# Tuning an antibody Fv against helicase IV

The target is helicase IV from Campylobacterales, possibly a single domain of it: MGRELLCNENFINEIVKASEKSSKKEQKEDFREKFKAEYRTNDGHYVRSRAELVIANWLFTEGIAYAYEKKVPIKEDVYCDFYIPKGKIYIEFWGYVDDEAYIKRKEQKIELYKKYGLNLIEIDNDKIGNLDDYLPKELLKFGVSLNL

The starting Fv, with heavy chain (HC) and light chain (LC) each numbered sequentially: VH: DVQLQESGPSLVKPSQTLSLTCSVTGDSSSINFLSWIRKFPGNRLEYMGYVAYGGSAIYNPSLKSRISITRDTSKNQYYLDLNSVTTEDTATYYCANDQGPYWGQGTLVTVSA VL: DIVLTQSPATLSVTPGNSVSLSCRASQSVSLNLHWYQQKSHESPRLLIKAADELESGIPSRFSGSGSGTDFTLSINSVETEDFGMYFCQQAAGYIVTFGGGTKLEIK

Predicted structure:
Amino acid sequence: MGRELLCNENFINEIVKASEKSSKKEQKEDFREKFKAEYRTNDGHYVRSRAELVIANWLFTEGIAYAYEKKVPIKEDVYCDFYIPKGKIYIEFWGYVDDEAYIKRKEQKIELYKKYGLNLIEIDNDKIGNLDDYLPKELLKFGVSLNL
Amino acid sequence: DVQLQESGPSLVKPSQTLSLTCSVTGDSSSINFLSWIRKFPGNRLEYMGYVAYGGSAIYNPSLKSRISITRDTSKNQYYLDLNSVTTEDTATYYCANDQGPYWGQGTLVTVSA
Amino acid sequence: DIVLTQSPATLSVTPGNSVSLSCRASQSVSLNLHWYQQKSHESPRLLIKAADELESGIPSRFSGSGSGTDFTLSINSVETEDFGMYFCQQAAGYIVTFGGGTKLEIK
Repeated sequence: MGRELLCNENFINEIVKASEKSSKKEQKEDFREKFKAEYRTNDGHYVRSRAELVIANWLFTEGIAYAYEKKVPIKEDVYCDFYIPKGKIYIEFWGYVDDEAYIKRKEQKIELYKKYGLNLIEIDNDKIGNLDDYLPKELLKFGVSLNL
Repeated sequence: DVQLQESGPSLVKPSQTLSLTCSVTGDSSSINFLSWIRKFPGNRLEYMGYVAYGGSAIYNPSLKSRISITRDTSKNQYYLDLNSVTTEDTATYYCANDQGPYWGQGTLVTVSA
Repeated sequence: DIVLTQSPATLSVTPGNSVSLSCRASQSVSLNLHWYQQKSHESPRLLIKAADELESGIPSRFSGSGSGTDFTLSINSVETEDFGMYFCQQAAGYIVTFGGGTKLEIK
């Protein structure tokens, strides 16, 4: 189950949202439902951006099992970008940099990870180009050592 | 159902900034990630980077100190800025959706004194 | 960066004959290898995505095969409109890279 995409849940969510859409503004609540998962990873599934592809392929190359777009097991209905069972680590890539609504949702999401005491690794544009220097240190903070 | 068109100067002097625009017409919702690729004399292709709809960008490390890829979603336009050009930046420049299949027609930019 | 090496650099063929073009990656790209055609003064045209998936609108005489590091583009019964440059592209890494190209020309 760790590699199954959230496509089934996204499909169900699209049906629910279509039934409610007439009473709301444009639907920009979850860009994952807007973007197709067209980037094929080296381990044989699809992700929604090149940044996610880079992260997924790094994890695969390092032999780290992960789940893509897993629902976070908390009261609120939120999804992480990646989940690493070994250290119970959630990974979020923050790709939007100039959208105020996105920044607000990012901050709310960070507060949820803090509230529930969850292990969070954040990746942004500064880190995505150099995961080899960044991710090993972050993983070690949560007790995950690379297999070298 | 979507068209990409590059525009900008065809001649740039060394040390200046090369600035190009990619205009998207038709079904612009088909373009979530816009990349720039250039083709040098001698048929070598180089991926320069992309910008995502949300504004994040990935740049080729060979260009990272000189390149900026941005967008204006209200105009359906994407921009390439390449600073401090030399004659070695002479190439045909393309915009494309990342992953294909849509490519602009390309624009030749010559860097010459 | 992942280096893609294409061979041969030039391939001369009589129309009607079949050819194979090679692309070798410096490290595994799994199936994340794509093939483009580019004719003089035109934009690159996507032929094959994901190693073997024929792009919509591309003639069935084109086919792709391979995985990991070794990939082949095959053109069955070459037609006169097929002459031009062929590039492989990998999109598995942080930065997309292209091969140096194979020029397909009339014999």

However plausible, the structures and binding effects described here are computed predictions, not measurements.

## HC CDR2 and LC CDR3

The first variant carries HC Y50V with LC Y94N, and its predicted affinity falls sharply. In the starting design, HC Y50 rests against target R50 and hydrogen-bonds to the backbone of target A51, while LC Y94 covers target V54, I128 and G129. The variant cannot be placed reliably on the target. The smaller side chains probably leave too much surface uncovered, though either edit could be responsible. The starting design remains the parent sequence.

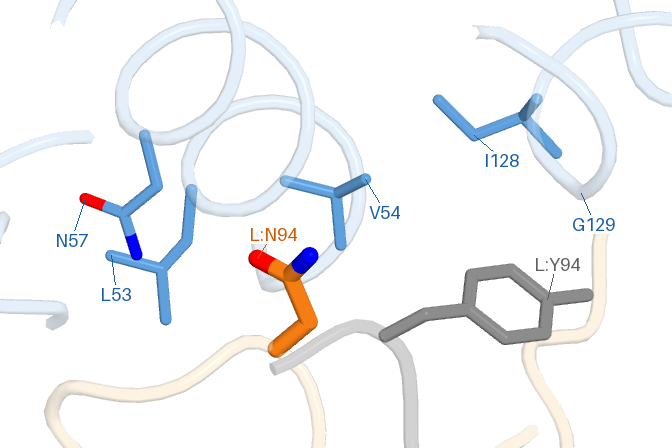
LC Y94N beside target V54, I128 and G129, with the old side chain gray, the new one orange and target residues blue. Dashes in these pictures mark polar contacts in a single prediction; the text counts only contacts that most of the models share.

Next to the parent sequence, the variant with HC Y53F and LC G93F is predicted to bind better. HC 53 loses its hydroxyl but keeps its ring against target F35. LC G93 only grazes target R50 and V54, whereas phenylalanine lies against target N57. Extra buried surface may explain the gain, but neither edit is tested alone. Both are carried forward.

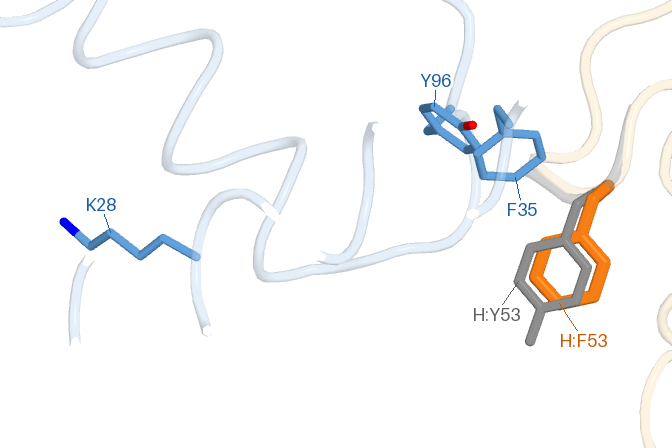
HC Y53F with target K28, F35 and Y96.

## The target surface around Y39, G95 and G129

Bearing HC N32D/F33L/S56I and LC A50Q, the binder is expected to bind more strongly. HC D32 keeps the contact with target F35 and adds packing and a hydrogen bond with target Y39, whose hydroxyl is a natural partner for a carboxylate. HC 33 trades target F35, Y39 and S49 for R50. LC Q50 reaches target R40, where alanine had no steady partner.

HC I56 gives up serine's hydrogen bonds to target G95 but spreads across target F93, G95, V97 and N125, a partly nonpolar patch that should suit it. Next door, the HC A57 backbone gains a hydrogen bond to target N125, and HC I58 moves from target R50 to I128. HC F53 also picks up target K34. All four edits join the parent sequence.

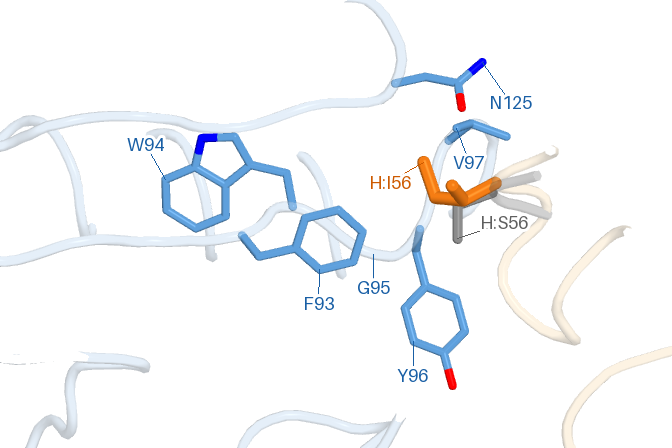
HC S56I among target F93, G95, V97 and N125.

With LC Y94K/I95L in place, the modelled hold on the target tightens. Lysine keeps tyrosine's contacts with target V54 and G129, loses I128, and adds a hydrogen bond to the G129 backbone. Its long hydrocarbon stem and polar tip plausibly suit a site offering both nonpolar surface and exposed backbone. LC 95 has no steady target contact before or after, so any contribution is probably indirect. Both edits are kept.

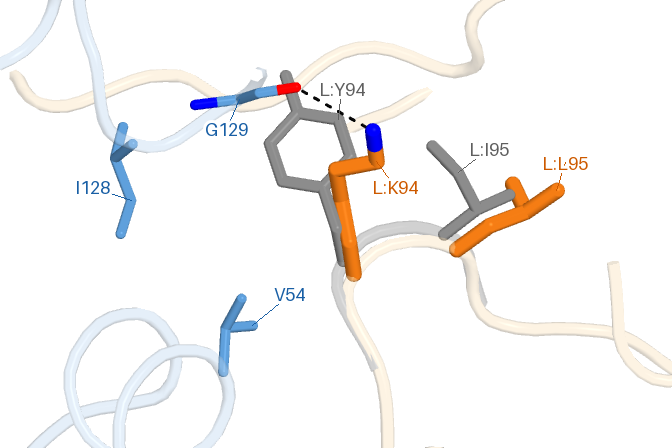
LC Y94K/I95L near target V54, I128 and G129.

## LC CDR1 and target N42

For HC P101G with LC S28F, the computed effect on binding is strongly unfavorable. LC S28 only brushes target N42, and phenylalanine gains contact with both N42 and F60. However, LC N32 loses its hydrogen bonds to target R40 and N42, and HC D32 stops packing against target Y39. HC 101 has no steady contact in either form, though glycine could loosen its loop. New contacts can come at the expense of existing ones, and the parent sequence stays.

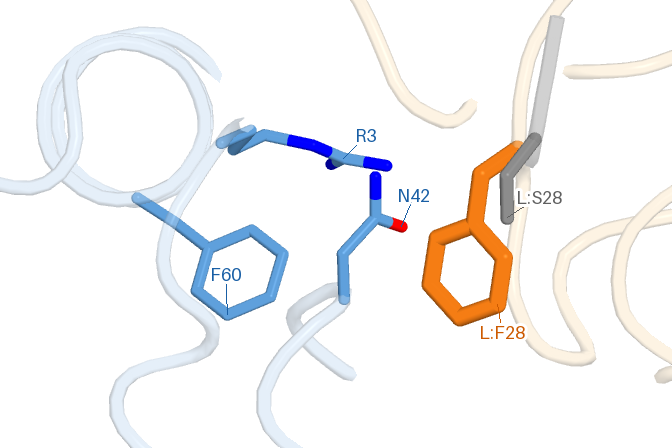
LC S28F with target R3, N42 and F60.

Next comes HC G55P with LC N32W, and predicted affinity drops steeply. In the parent sequence, LC N32 hydrogen-bonds to target N42 and the R40 backbone, while HC G55 skims target G95, V97 and N125. No dependable binding arrangement emerges for the variant. Tryptophan may be too bulky to replace the small amide, and proline may forbid a backbone shape that glycine allows. Neither edit is kept.

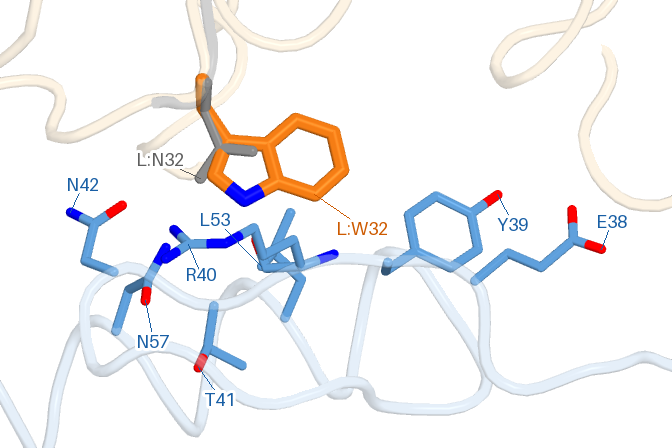
LC N32W laid onto the parent's pose, near target R40, T41 and N42.

## HC CDR2 and target F93 to D98

Compared with the parent sequence, HC F53Y/I56S is predicted to bind far worse. Both edits restore starting residues. Tyrosine still meets target F35 and Y96, and replaces packing against K34 with a hydrogen bond. Serine retains only target N125 from isoleucine's patch. The hydrogen bonds from HC A57 to target N125 and from LC N32 to target N42 disappear, as does LC K94's packing on target G129. The contacts point toward HC 56 without isolating it, and both edits are dropped.

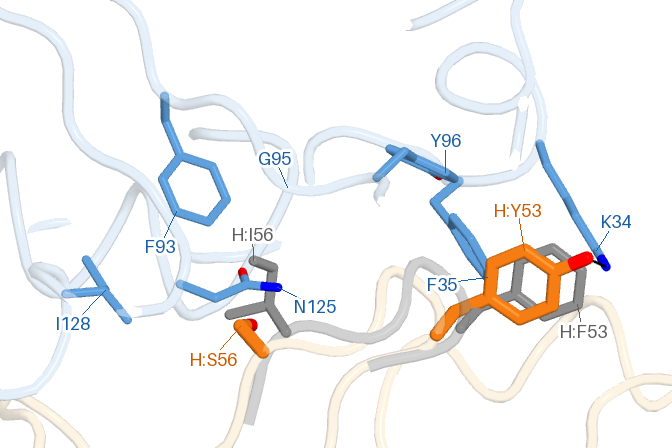
HC F53Y/I56S with target K34, F35, F93, Y96 and N125.

Carrying HC F53Y/G54L/I56S and LC L31Y, the binder is expected to bind much less strongly. LC 31 stays against target R40, but HC CDR2 largely disengages. HC Y53 has no steady partner, and HC L54 and S56 make only glancing contact. Gone are the backbone hydrogen bonds from HC 54 to target V97 and from HC A57 to target N125, along with the salt bridge from HC R71 to target D98. Leucine may obstruct the close approach that glycine permits. The parent sequence stands.

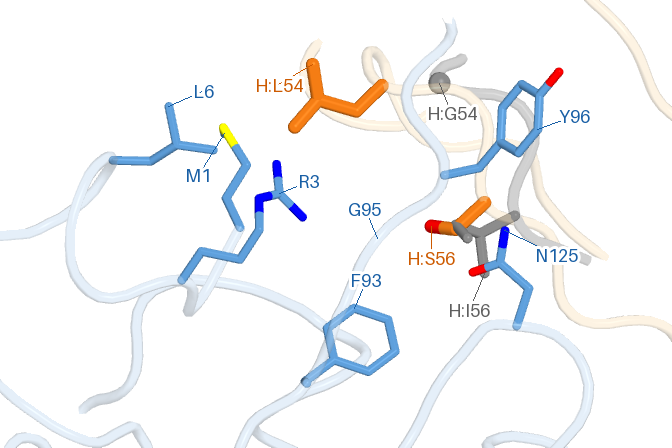
HC G54L/I56S near target F93, G95, Y96 and N125.

With HC L33I/I56L present, the modelled hold loosens greatly. HC 33 contacts target R50 either way. Leucine at HC 56 keeps target F93 and N125 but exchanges G95 and V97 for I128. HC A57 loses its bond to target N125, and HC D32 its packing on target Y39. Both edits merely swap isomers, suggesting that branching matters at one or both sites. Neither is retained.

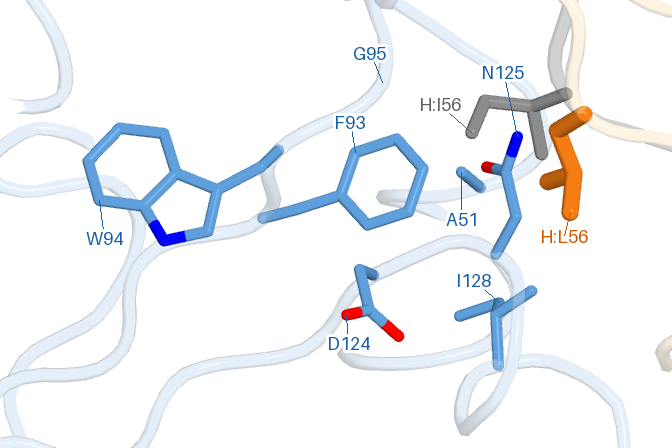
HC I56L among target F93, G95, N125 and I128.

## Loops facing target F35, N42 and R50

The computed effect of HC F53Y with LC N32R is highly unfavorable. In the parent sequence, HC F53 lies against target K34, F35 and Y96, and LC N32 bonds to target R40 and N42. The variant's placement is too uncertain to assign new contacts. A long, positive arginine could be crowded or repelled beside target R40, although the tyrosine may contribute too. Both edits are discarded.

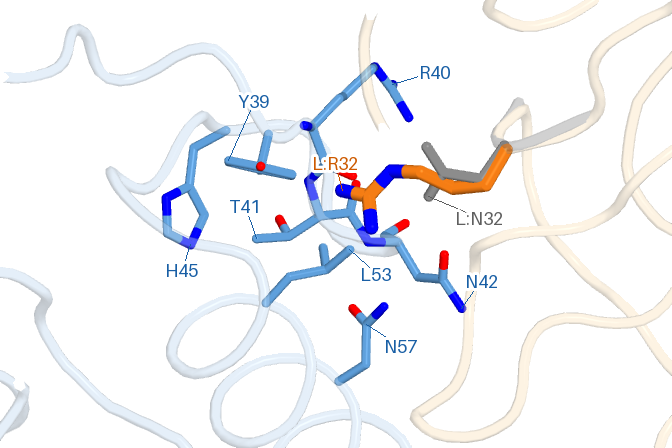
LC N32R laid onto the parent's pose, near target R40, N42 and H45.

HC S29Q is paired with LC V96Y, and predicted affinity worsens markedly. HC S29 only grazes target F35, as LC V96 does target R50, and the variant yields no trustworthy complex. Such light contacts do not explain the loss, though larger side chains may not fit. The parent sequence is unchanged.

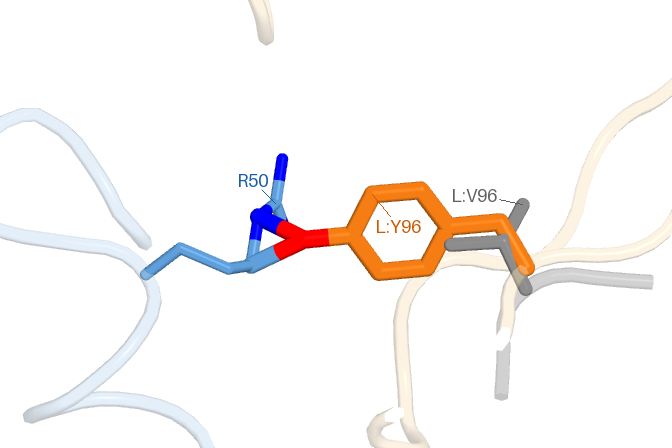
LC V96Y beside target R50.

Against the parent sequence, HC G55T with LC S28G is predicted to bind much worse. HC G55 sits at the edge of target G95, V97 and N125, and LC S28 at the edge of target N42. With no reliable structure for the variant, the cause is unclear; removing one glycine and adding another may alter loop shapes. Neither edit carries forward.

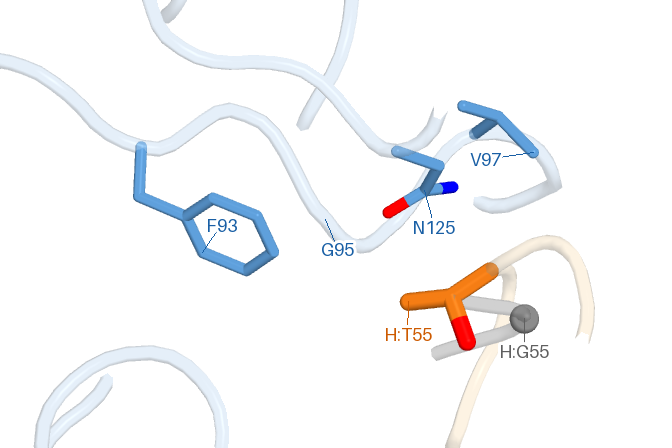
HC G55T near target G95, V97 and N125.

## Around target N125 and N57

Bearing HC I31N/I56M and LC S28T/S30D, the binder is expected to bind far more weakly. HC 31 goes from brushing target F35 to resting on Y39, while HC D32 loses its packing there. Methionine at HC 56 keeps target F93 and N125 but leaves G95 and V97 for A51 and I128. HC A57 loses its bond to target N125, and HC I58 its contact with target I128.

On the other chain, LC T28 loses serine's faint contact with target N42. LC D30 still touches N42 but lacks serine's hydrogen bonds to target R40 and the N42 backbone. Losses on either chain could explain the result, and all four edits are set aside.

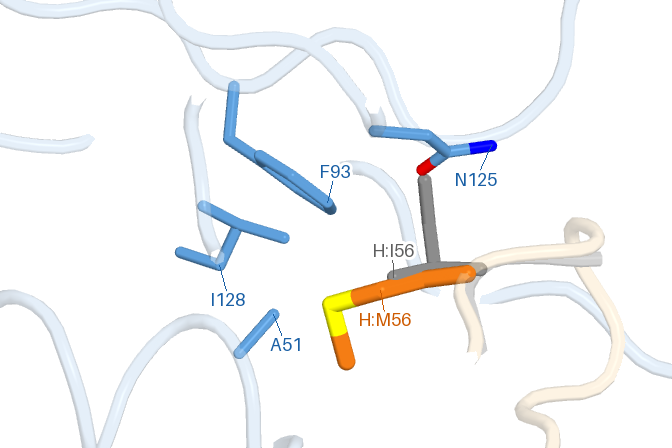
HC I56M with target A51, F93, N125 and I128, the old binder laid onto the new pose.

Once HC L33T/A57V and LC A91L/A92W are introduced, the predicted hold slackens severely. In the parent sequence, HC L33 leans on target R50, while the backbones of HC A57, LC A91 and LC A92 bond to target N125, R50 and N57, respectively. The variant finds no convincing fit. Backbone bonds need close approach, which bulkier side chains may prevent. The parent sequence is retained.

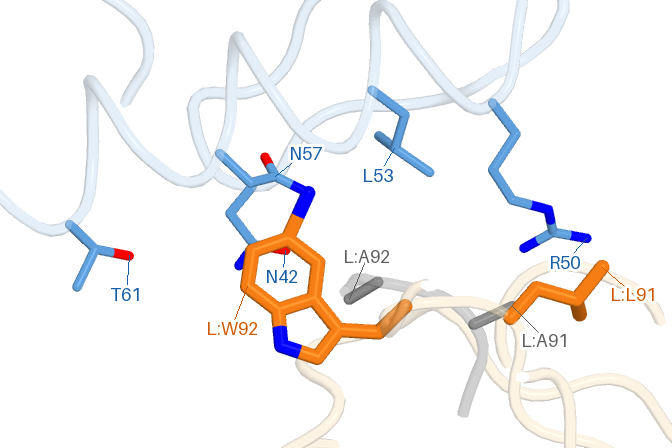
LC A91L/A92W near target R50, L53 and N57.

For HC G55L/A57V, the computed effect is strongly adverse. The binder shifts on the target. HC L55 meets target E4 in place of glycine's light contacts around G95, and HC V57 loses the bond to target N125. HC D32 no longer packs on target F35, nor HC F53 on target K34, and HC G54 loses its bond to target V97. Added bulk seems to unseat the loop, and neither edit is kept.

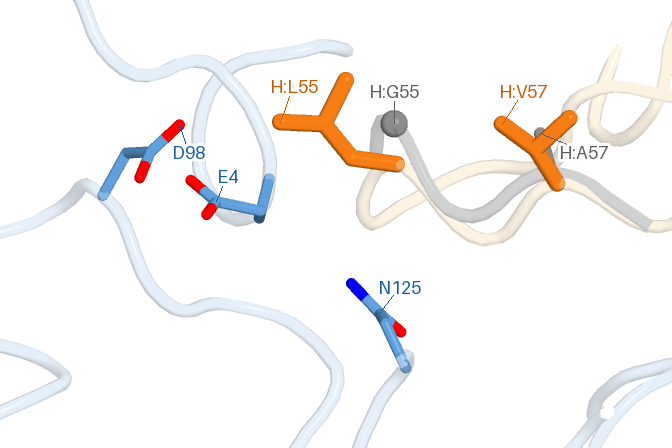
HC G55L/A57V with target E4, D98 and N125, the old binder laid onto the new pose.

## The interface as a whole

The best design combines HC N32D/F33L/Y53F/S56I with LC A50Q/G93F/Y94K/I95L. It is predicted to bind far better than the start, with a confidently modelled interface.

Its sequence: VH: DVQLQESGPSLVKPSQTLSLTCSVTGDSSSIDLLSWIRKFPGNRLEYMGYVAFGGIAIYNPSLKSRISITRDTSKNQYYLDLNSVTTEDTATYYCANDQGPYWGQGTLVTVSA VL: DIVLTQSPATLSVTPGNSVSLSCRASQSVSLNLHWYQQKSHESPRLLIKQADELESGIPSRFSGSGSGTDFTLSINSVETEDFGMYFCQQAAFKLVTFGGGTKLEIK

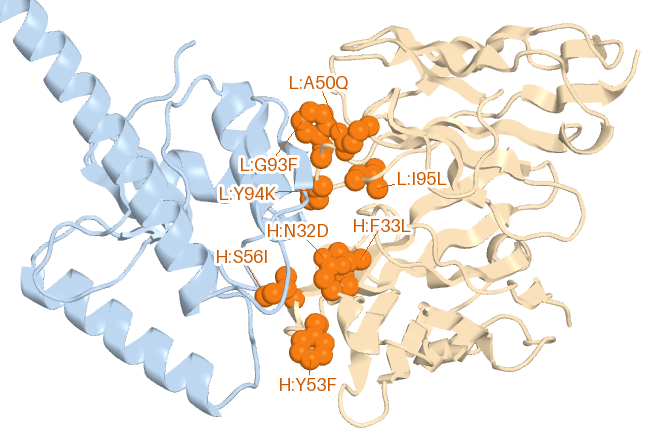
The final complex, with the target pale blue, the binder pale orange and side chains that differ from the start as orange spheres.

Because edits always come in groups, preferences at single positions are inferences. Along target F93 to D98 and N125, the predictions favor a closely fitted HC CDR2: isoleucine at HC 56, with small residues at HC 54, 55 and 57. Variants that replace this isoleucine with serine, leucine or methionine all lose the HC A57 bond to target N125. Around them, HC F53 covers target K34, F35 and Y96, HC I58 meets target I128, and HC R71 pairs with target D98.

Target R50 is held by packing from HC L33 and Y50, a salt bridge from HC D98, and the backbones of LC A91 and F93. The latter's ring also meets target N57. The favored polar partners are HC D32 for target Y39, compact LC S30 and N32 for target R40 and N42, and long-reaching LC K94 for target G129. LC L31 and Q50 add packing against target R40.

Overall, the predictions favor adding contact while preserving this hydrogen-bond network. They disfavor bulk at LC 32 or at the close-fitting glycines and alanines, and shrinking HC 50 and LC 94 together.